The binder covered a surface of ribosome-binding factor A from Christensenella that ran from a charged helix near the target's N-terminus, across exposed strands, to a largely hydrophobic helical stretch near its C-terminus. The starting design was a 69-residue minibinder of three helices.

Target sequence: MATNRINRIDEEVKRALSEIIRNDVKDDRLSGMTTVTKVEITPDLKFGKVYVSVYGTEKEKRASIDALTHGASFIRMKLAGAVDLRRVPELAFVLDDSIEYSIKISKLIDDVNSKETK

Starting binder: QSYKERMIKKFKKFFEKKLKKLKKKRKKVPKLIKAYEKIVKLAEESEDEDEIDELMIKFLYALDKLIKQ

The predicted pose of the binder on its target:
């Protein structure tokens, strides 16, 4: 189904981009903690919006997005080698602030302390 | 040095800075230290780097909110 296929594509691209950004992007402006939280690809596979959470100051967050945007052609080239799609989307990187604004510290502490470790 | 090791090192460095600020405000938070130690252990054991990275970022922002209070 087209809807189920596009959701699967979003997740496949998200995993690939996460790996590429972790392992292949060498930019000093990405020295902070960064993670891809969501990917939204258009059904025609032409464009992909990549939501990125960054721990840092507002300047560091902007610098991280600028670094990813500057490297977008390189990241897209790596993506083309990592996924089997008819078309590799052009990437737009946007800041995801949702983690920062939604946190309740007492709930997070309780959730972490209840997690199983080995 | 693996990605996991680099990320844990960054997390520890950020936590140490925030703990200094919490101690200057005379906020002793044993539950936060326990949670920090558990997050480090989970990061060392986990194969889901995206989930752990998100948890680390959440925790650091939560500490920032506590420092501002």

All structures and outcomes were computed, and reflected predicted interface quality without experimental support.

In the starting model, binder helix 1 lay against target R22, M33 and Y55, and helix 2 followed the target's C-terminal region from I109 onward. Helix 3 spanned the site, reaching from target K14 across the strands to V112. Each variant was compared with the best design up to that point, called the parent sequence, and its mutations were carried forward only if it improved on that parent.

## Y3S and E45W

Y3S in helix 1 and E45W in helix 2 together produced a large predicted loss. In the parent, Y3 had rested against target R22, and E45 had hydrogen-bonded to the backbone of target K118. The variant could not be placed reliably on the target, so its contacts offered no explanation.

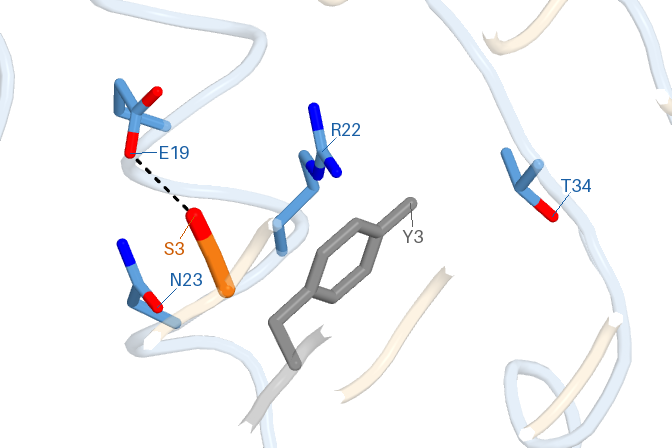
Y3S is shown near target E19, R22, N23 and T34, with the old side chain gray, the new one orange and the target's residues blue. These views use one predicted model apiece and draw its polar contacts as dashes; the text follows the consensus of the predictions, so the two can differ.

## Y3T and K10F

The helix 1 mutations Y3T and K10F left predicted affinity essentially unchanged, and were not kept. Threonine still reached target R22, while F10 exchanged a hydrogen bond to the backbone of target S31 for packing against G32 and M33. Binder D53 gained a salt bridge to target R22 as binder M56 left target M33, so the changes may have offset one another.

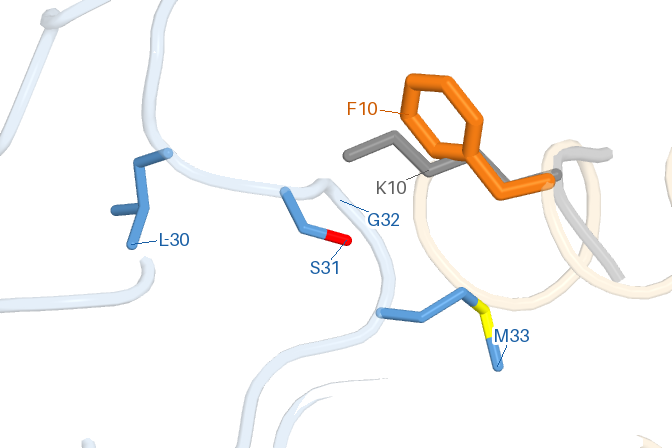
K10F is shown beside target L30, S31, G32 and M33.

## Y3R, K34Y and L60Y

With one mutation in each helix, Y3R, K34Y and L60Y, predicted affinity fell sharply. The original residues had met target R22, N113 and the M33/Y55 patch, respectively. No dependable binding arrangement emerged, leaving charge repulsion near R22 and crowding at the patch as conjectures.

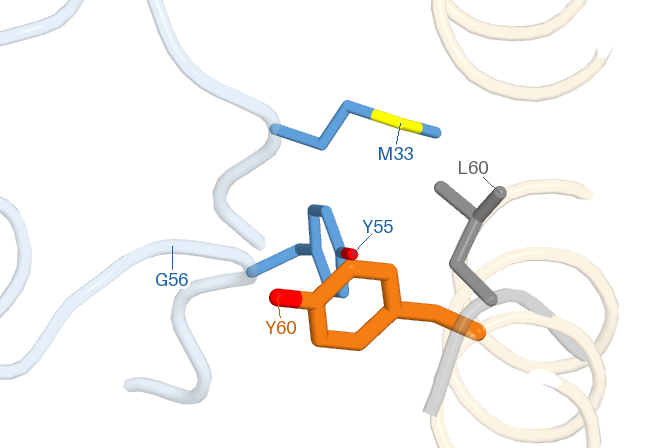
L60Y appears with target M33, Y55 and G56, the variant laid onto the parent's pose.

## M7Y and E45R

The pairing of M7Y in helix 1 with E45R in helix 2 was disfavored by the calculation. Y7 preserved contact with target M33, but R45 lost the hydrogen bond to target K118 and found no lasting partner. The binder shifted, and helix 2 gave up packing against target I109 and V112, which plausibly contributed to the loss.

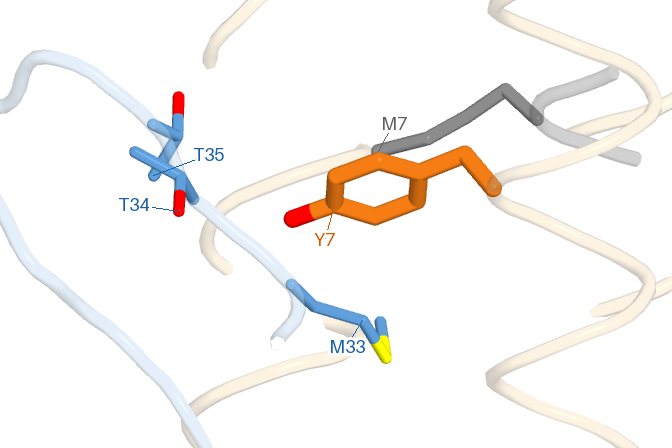
M7Y is shown with target M33, T34 and T35.

## L32R and L63F

L32R in helix 2, combined with L63F in helix 3, underperformed in silico. R32 reached target I105 as well as I109, whereas F63, like the leucine, only grazed I105. Binder A35 lost target V112, and binder K38 lost its hydrogen bonds to the target backbone. A charge beside hydrophobic side chains may have disturbed the seating of helix 2.

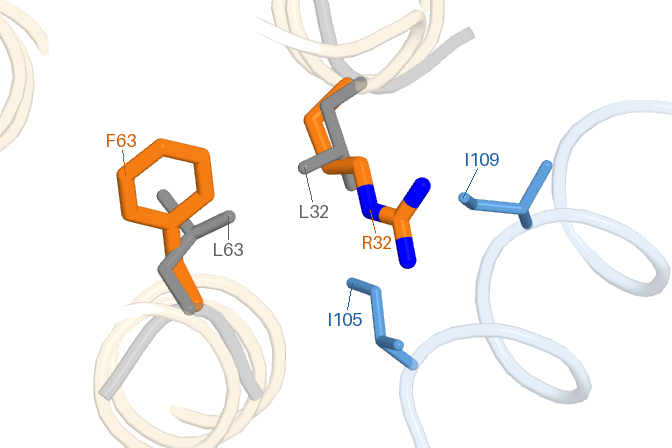
L32R and L63F appear alongside target I105 and I109.

## Y3F and E49D

Y3F in helix 1 and E49D in the loop before helix 3 gave a predicted gain, and both entered the parent sequence. F3 lay against target R22 without needing the tyrosine hydroxyl. The shorter D49 surrendered its salt bridge to R22, but binder D53 formed one instead, and binder D48 also met the arginine. This rearrangement may have suited R22 better, although neither mutation was tested alone.

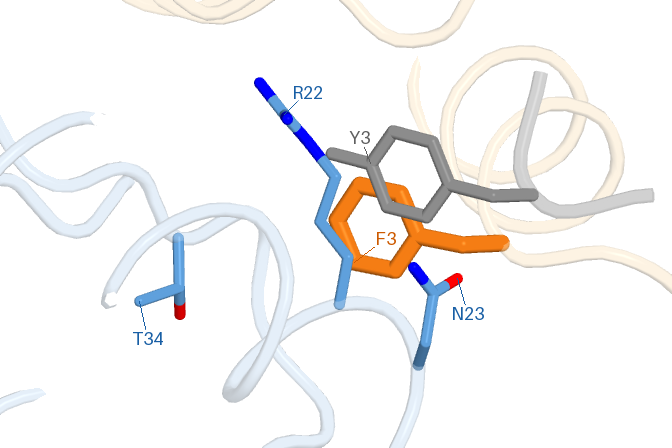
Y3F is shown near target R22, N23 and T34.

## K10Q and K38N

Introducing K10Q in helix 1 and K38N in helix 2 decreased predicted affinity substantially. Q10 touched target G32 and M33 but no longer hydrogen-bonded to S31. K38 had bonded to the backbone of target N113 and K115, whereas N38 made no persistent contact, and binder K41 and L42 also parted from target T117. Loosening both helices at once may have been costly, as may a new approach of binder E54 to the similarly charged target D96.

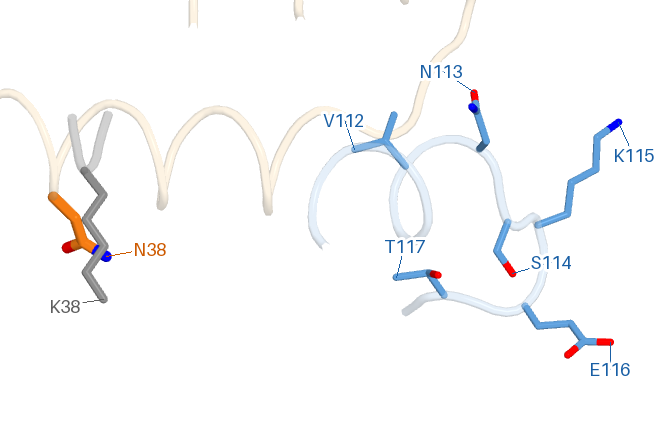
K38N appears beside the target segment from V112 to T117.

## F3Y, L42M and Y61F

The reversion F3Y, with L42M in helix 2 and Y61F in helix 3, brought a predicted loss. Y3 still met target R22, and M42 retained target T117 but not K115. F61 stayed against target Y55 and E100, yet lacked the hydroxyl that had bonded to the backbone of V54. That bond was a plausible contributor, though its effect was not isolated.

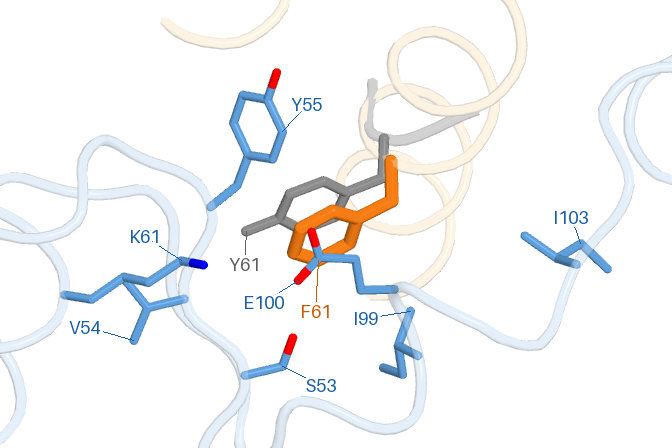
Y61F is shown among target V54, Y55, I99 and E100.

## F11E, A35V and D50R

F11E, A35V and D50R, in helices 1, 2 and 3 respectively, were strongly disfavored by the calculation. No reliable complex was obtained, so only the parent's contacts offered clues. F11 had covered hydrophobic target M33, the small A35 had sat against target V112, and D50 had formed salt bridges with target K14 and R22. Arginine would be expected to repel those basic partners, and glutamate to suit methionine poorly.

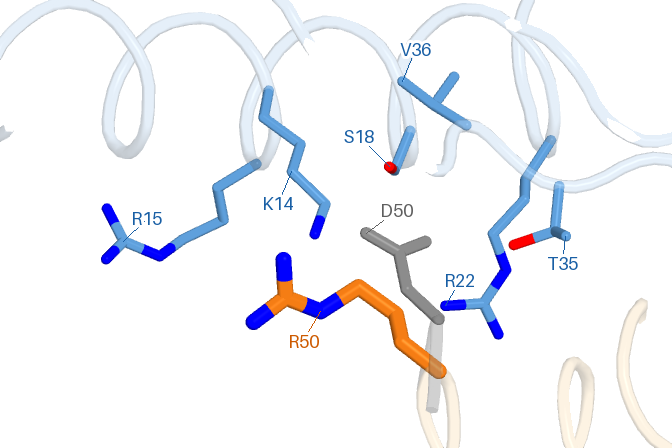
D50R appears with target K14, R15, S18 and R22.

## E54D and K58I

A large predicted loss followed the helix 3 mutations E54D and K58I. D54 exchanged contact with target T37 for a hydrogen bond to T35, and I58 moved from target I103 to K104 and I105. The whole binder shifted, detaching its A35 from target V112 and N113 and bringing its D48 near the acidic target E19. The shorter side chains may have fitted locally at the expense of the wider interface.

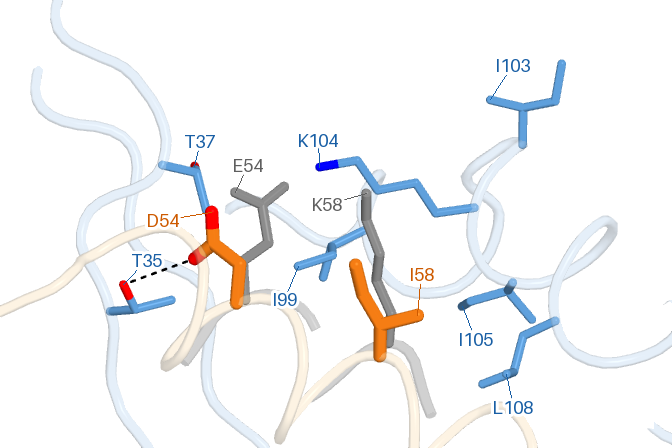
K58I and E54D are shown with target T35, T37, I99, I103, K104 and I105.

## E54A and Y61W

When helix 3 carried E54A and Y61W, predicted affinity fell. Alanine no longer reached target T37 and I99. Tryptophan spread over target Y55, I99, E100 and I103 but did not reproduce the hydrogen bond to V54, and binder K38 lost part of its hold on the target's C-terminal region. The broader ring apparently did not compensate for these losses.

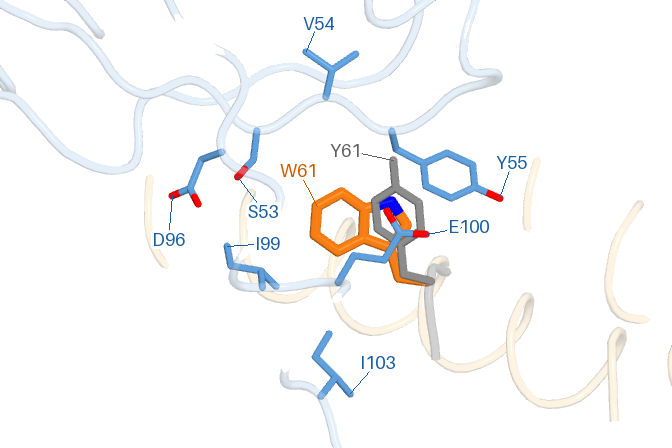
Y61W appears among target V54, Y55, I99, E100 and I103.

## F14I and D53K

The variant with F14I in helix 1 and D53K in helix 3 underperformed in silico. I14 kept target Y55 but lost M33, as did binder F11. K53 hydrogen-bonded to the backbone of target T34 in place of the salt bridge to R22, and binder D50 separated from target K14. Poorer charge pairing and thinner coverage of M33 were both possible causes.

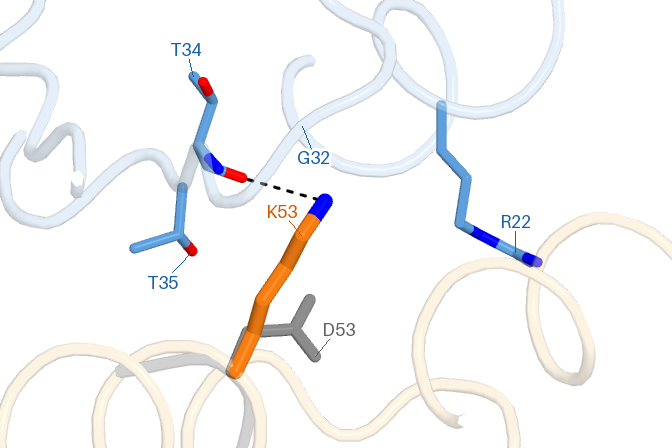
D53K is shown with target R22, G32, T34 and T35.

## F3L, F11I and D49S

F3L and F11I in helix 1, together with the loop mutation D49S, decreased predicted affinity. L3 contacted target R22 and N23, and S49 remained as peripheral as the aspartate. The clearest loss was at I11, which no longer held target M33, suggesting that the longer reach of phenylalanine had been useful there.

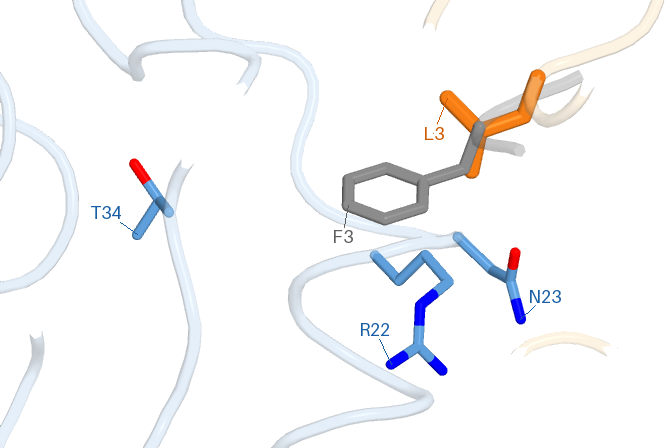
F3L appears near target R22, N23 and T34.

## K31R and D48S

K31R in helix 2 and D48S in the following loop were about neutral in the calculation, and the parent sequence stood. K31 had only brushed the target, whereas R31 lay on target I109 and formed a salt bridge with D110. S48 preserved the contact with target R22. The added ion pair brought no evident benefit, perhaps because water competes effectively for surface charges.

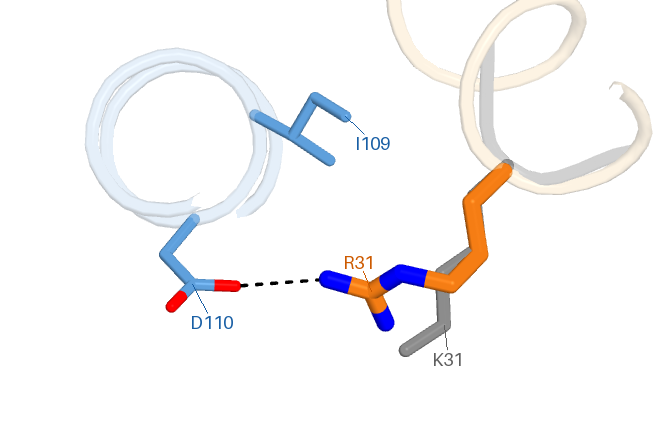
K31R is shown beside target I109 and D110.

## F14H, L32I and A62G

With F14H in helix 1, L32I in helix 2 and A62G in helix 3, predicted affinity rose, and all three were carried forward. H14 kept target Y55 but lost M33, I32 drew back from target I109, and G62 scarcely met target I103 and I105. Binder K65 gained packing against target I103, while binder L42 left target K115 and T117. These changes were mostly losses of contact and did not explain the improvement.

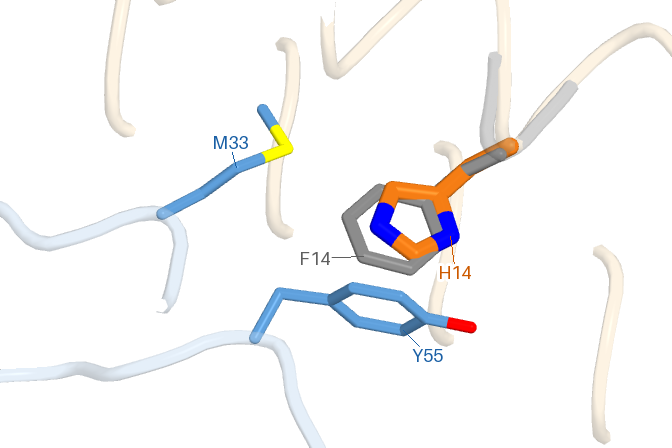
F14H appears with target M33 and Y55.

## K10V, A35R and L60S

K10V, A35R and L60S, spread across the three helices, gave a predicted loss. V10 retained target M33 but lost the hydrogen bond to S31, and S60 retained target Y55 but lost M33. A35 had nestled against target I109 and V112, its backbone bonded to N113, whereas R35 merely skimmed target L108. Arginine was probably too bulky for that close approach between helices.

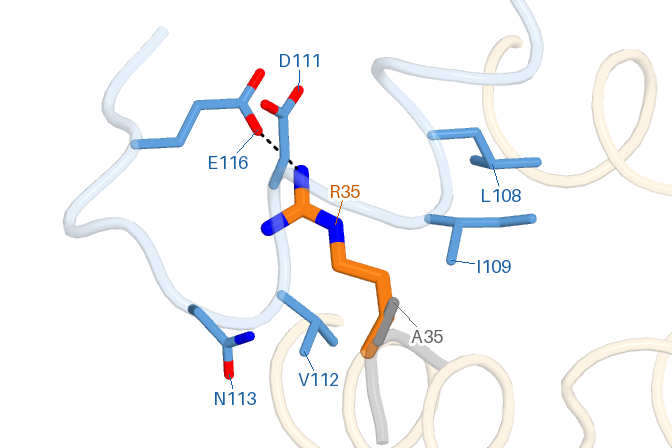
A35R is shown near target L108, I109, V112 and N113.

## D48H and G62L

After D48H in the loop and G62L in helix 3, predicted affinity fell steeply. H48 largely withdrew from target R22. L62 reached target I103, I105, L108 and I109, but binder A35 and L55 lost their respective contacts with I109 and L108. Although chemically suited to this hydrophobic patch, leucine may have displaced neighbors that already fitted it.

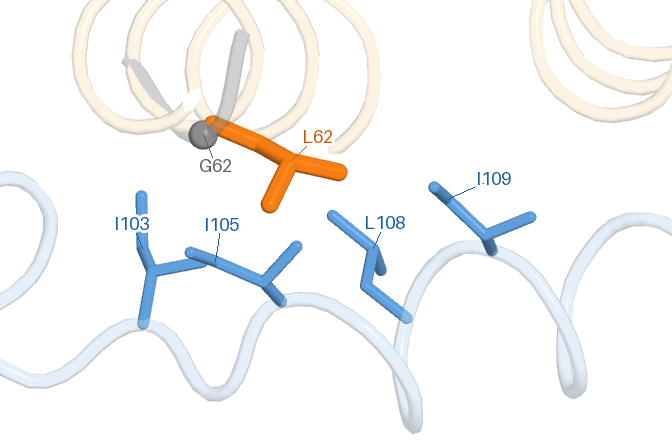
G62L appears among target I103, I105, L108 and I109.

## K38N and D50E

K38N in helix 2 and D50E at the start of helix 3 outperformed the parent in silico, and both were retained. N38 lay against target V112 and E116 and hydrogen-bonded to N113. E50 kept the salt bridge to target R22, though not to K14, rested along K14 and S18, and gained a backbone hydrogen bond with T35. K38N had earlier accompanied a large loss, so either its effect depended on the surrounding sequence or its companion mutations dominated.

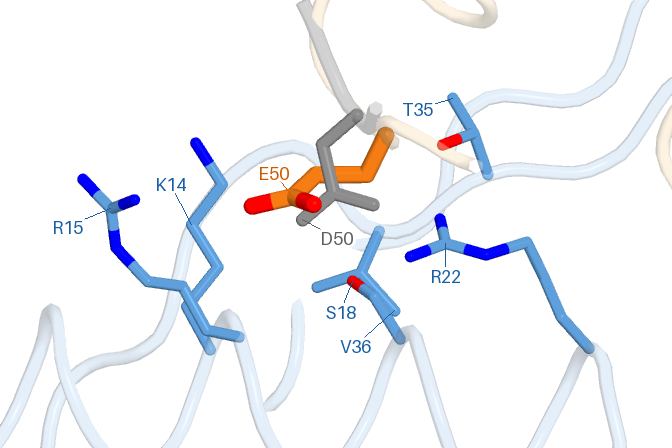
D50E is shown with target K14, S18, R22 and T35.

## K34Q, D53P and Y61T

K34Q in helix 2, with D53P and Y61T in helix 3, was disfavored by the calculation. Q34 maintained contact with target N113, while P53 receded from target T35 and may have strained its helix. T61 touched target I99 and E100 but lost both the packing against Y55 and the hydrogen bond to V54. The result was consistent with a role for the tyrosine, without isolating it.

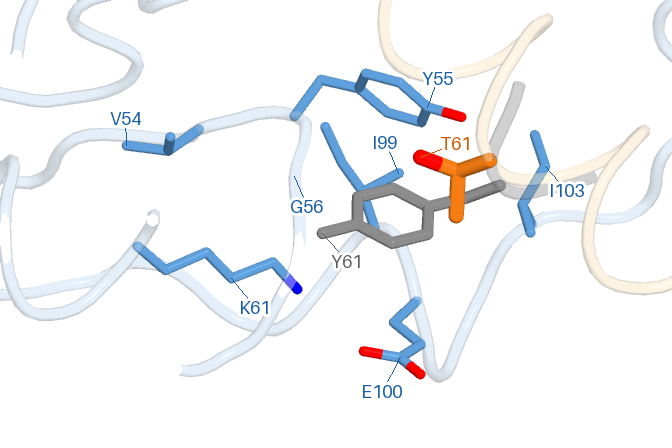
Y61T appears near target V54, Y55, I99 and E100.

## The final design and the target's preferences

The best design was the variant that introduced K38N and D50E, which also inherited Y3F, E49D, F14H, L32I and A62G. It showed a large predicted gain over the start, and its interface was modelled with confidence.

Final binder: QSFKERMIKKFKKHFEKKLKKLKKKRKKVPKIIKAYENIVKLAEESEDDEEIDELMIKFLYGLDKLIKQ

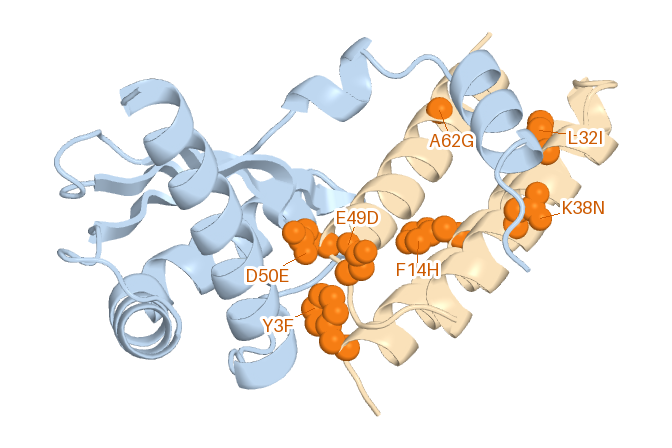
The final complex is shown with the target pale blue, the binder pale orange and the side chains that differ from the start as orange spheres.

Over the target's strands, the predictions favored a hydrophobic face, with binder M7, F11, M56, I57 and L60 covering target M33. Binder H14, K18 and D64 provided polar surroundings for target Y55. Tyrosine appeared best suited to binder position 61, where it combined ring packing with a hydrogen bond to the backbone of target V54. Every replacement tried lost that bond and accompanied a predicted loss.

At the target's basic helix, the predictions favored an acidic side chain at binder position 50, with F3 and D48 also lying against target R22. Along the target's C-terminal stretch, they favored hydrophobic binder residues at positions 39, 55, 59, 63 and 66, small ones at 35 and 62, and a side chain at 38 that hydrogen-bonded to target N113.

Disfavored variants included those with positive charge at binder positions 32, 50 or 53, added bulk at 35 or 62, shorter side chains at 54 and 58, or no aromatic ring at 11. Because mutations always came in combination, these preferences remained inferences. Overall, the predictions favored keeping all three regions seated together over adding contacts at any one position.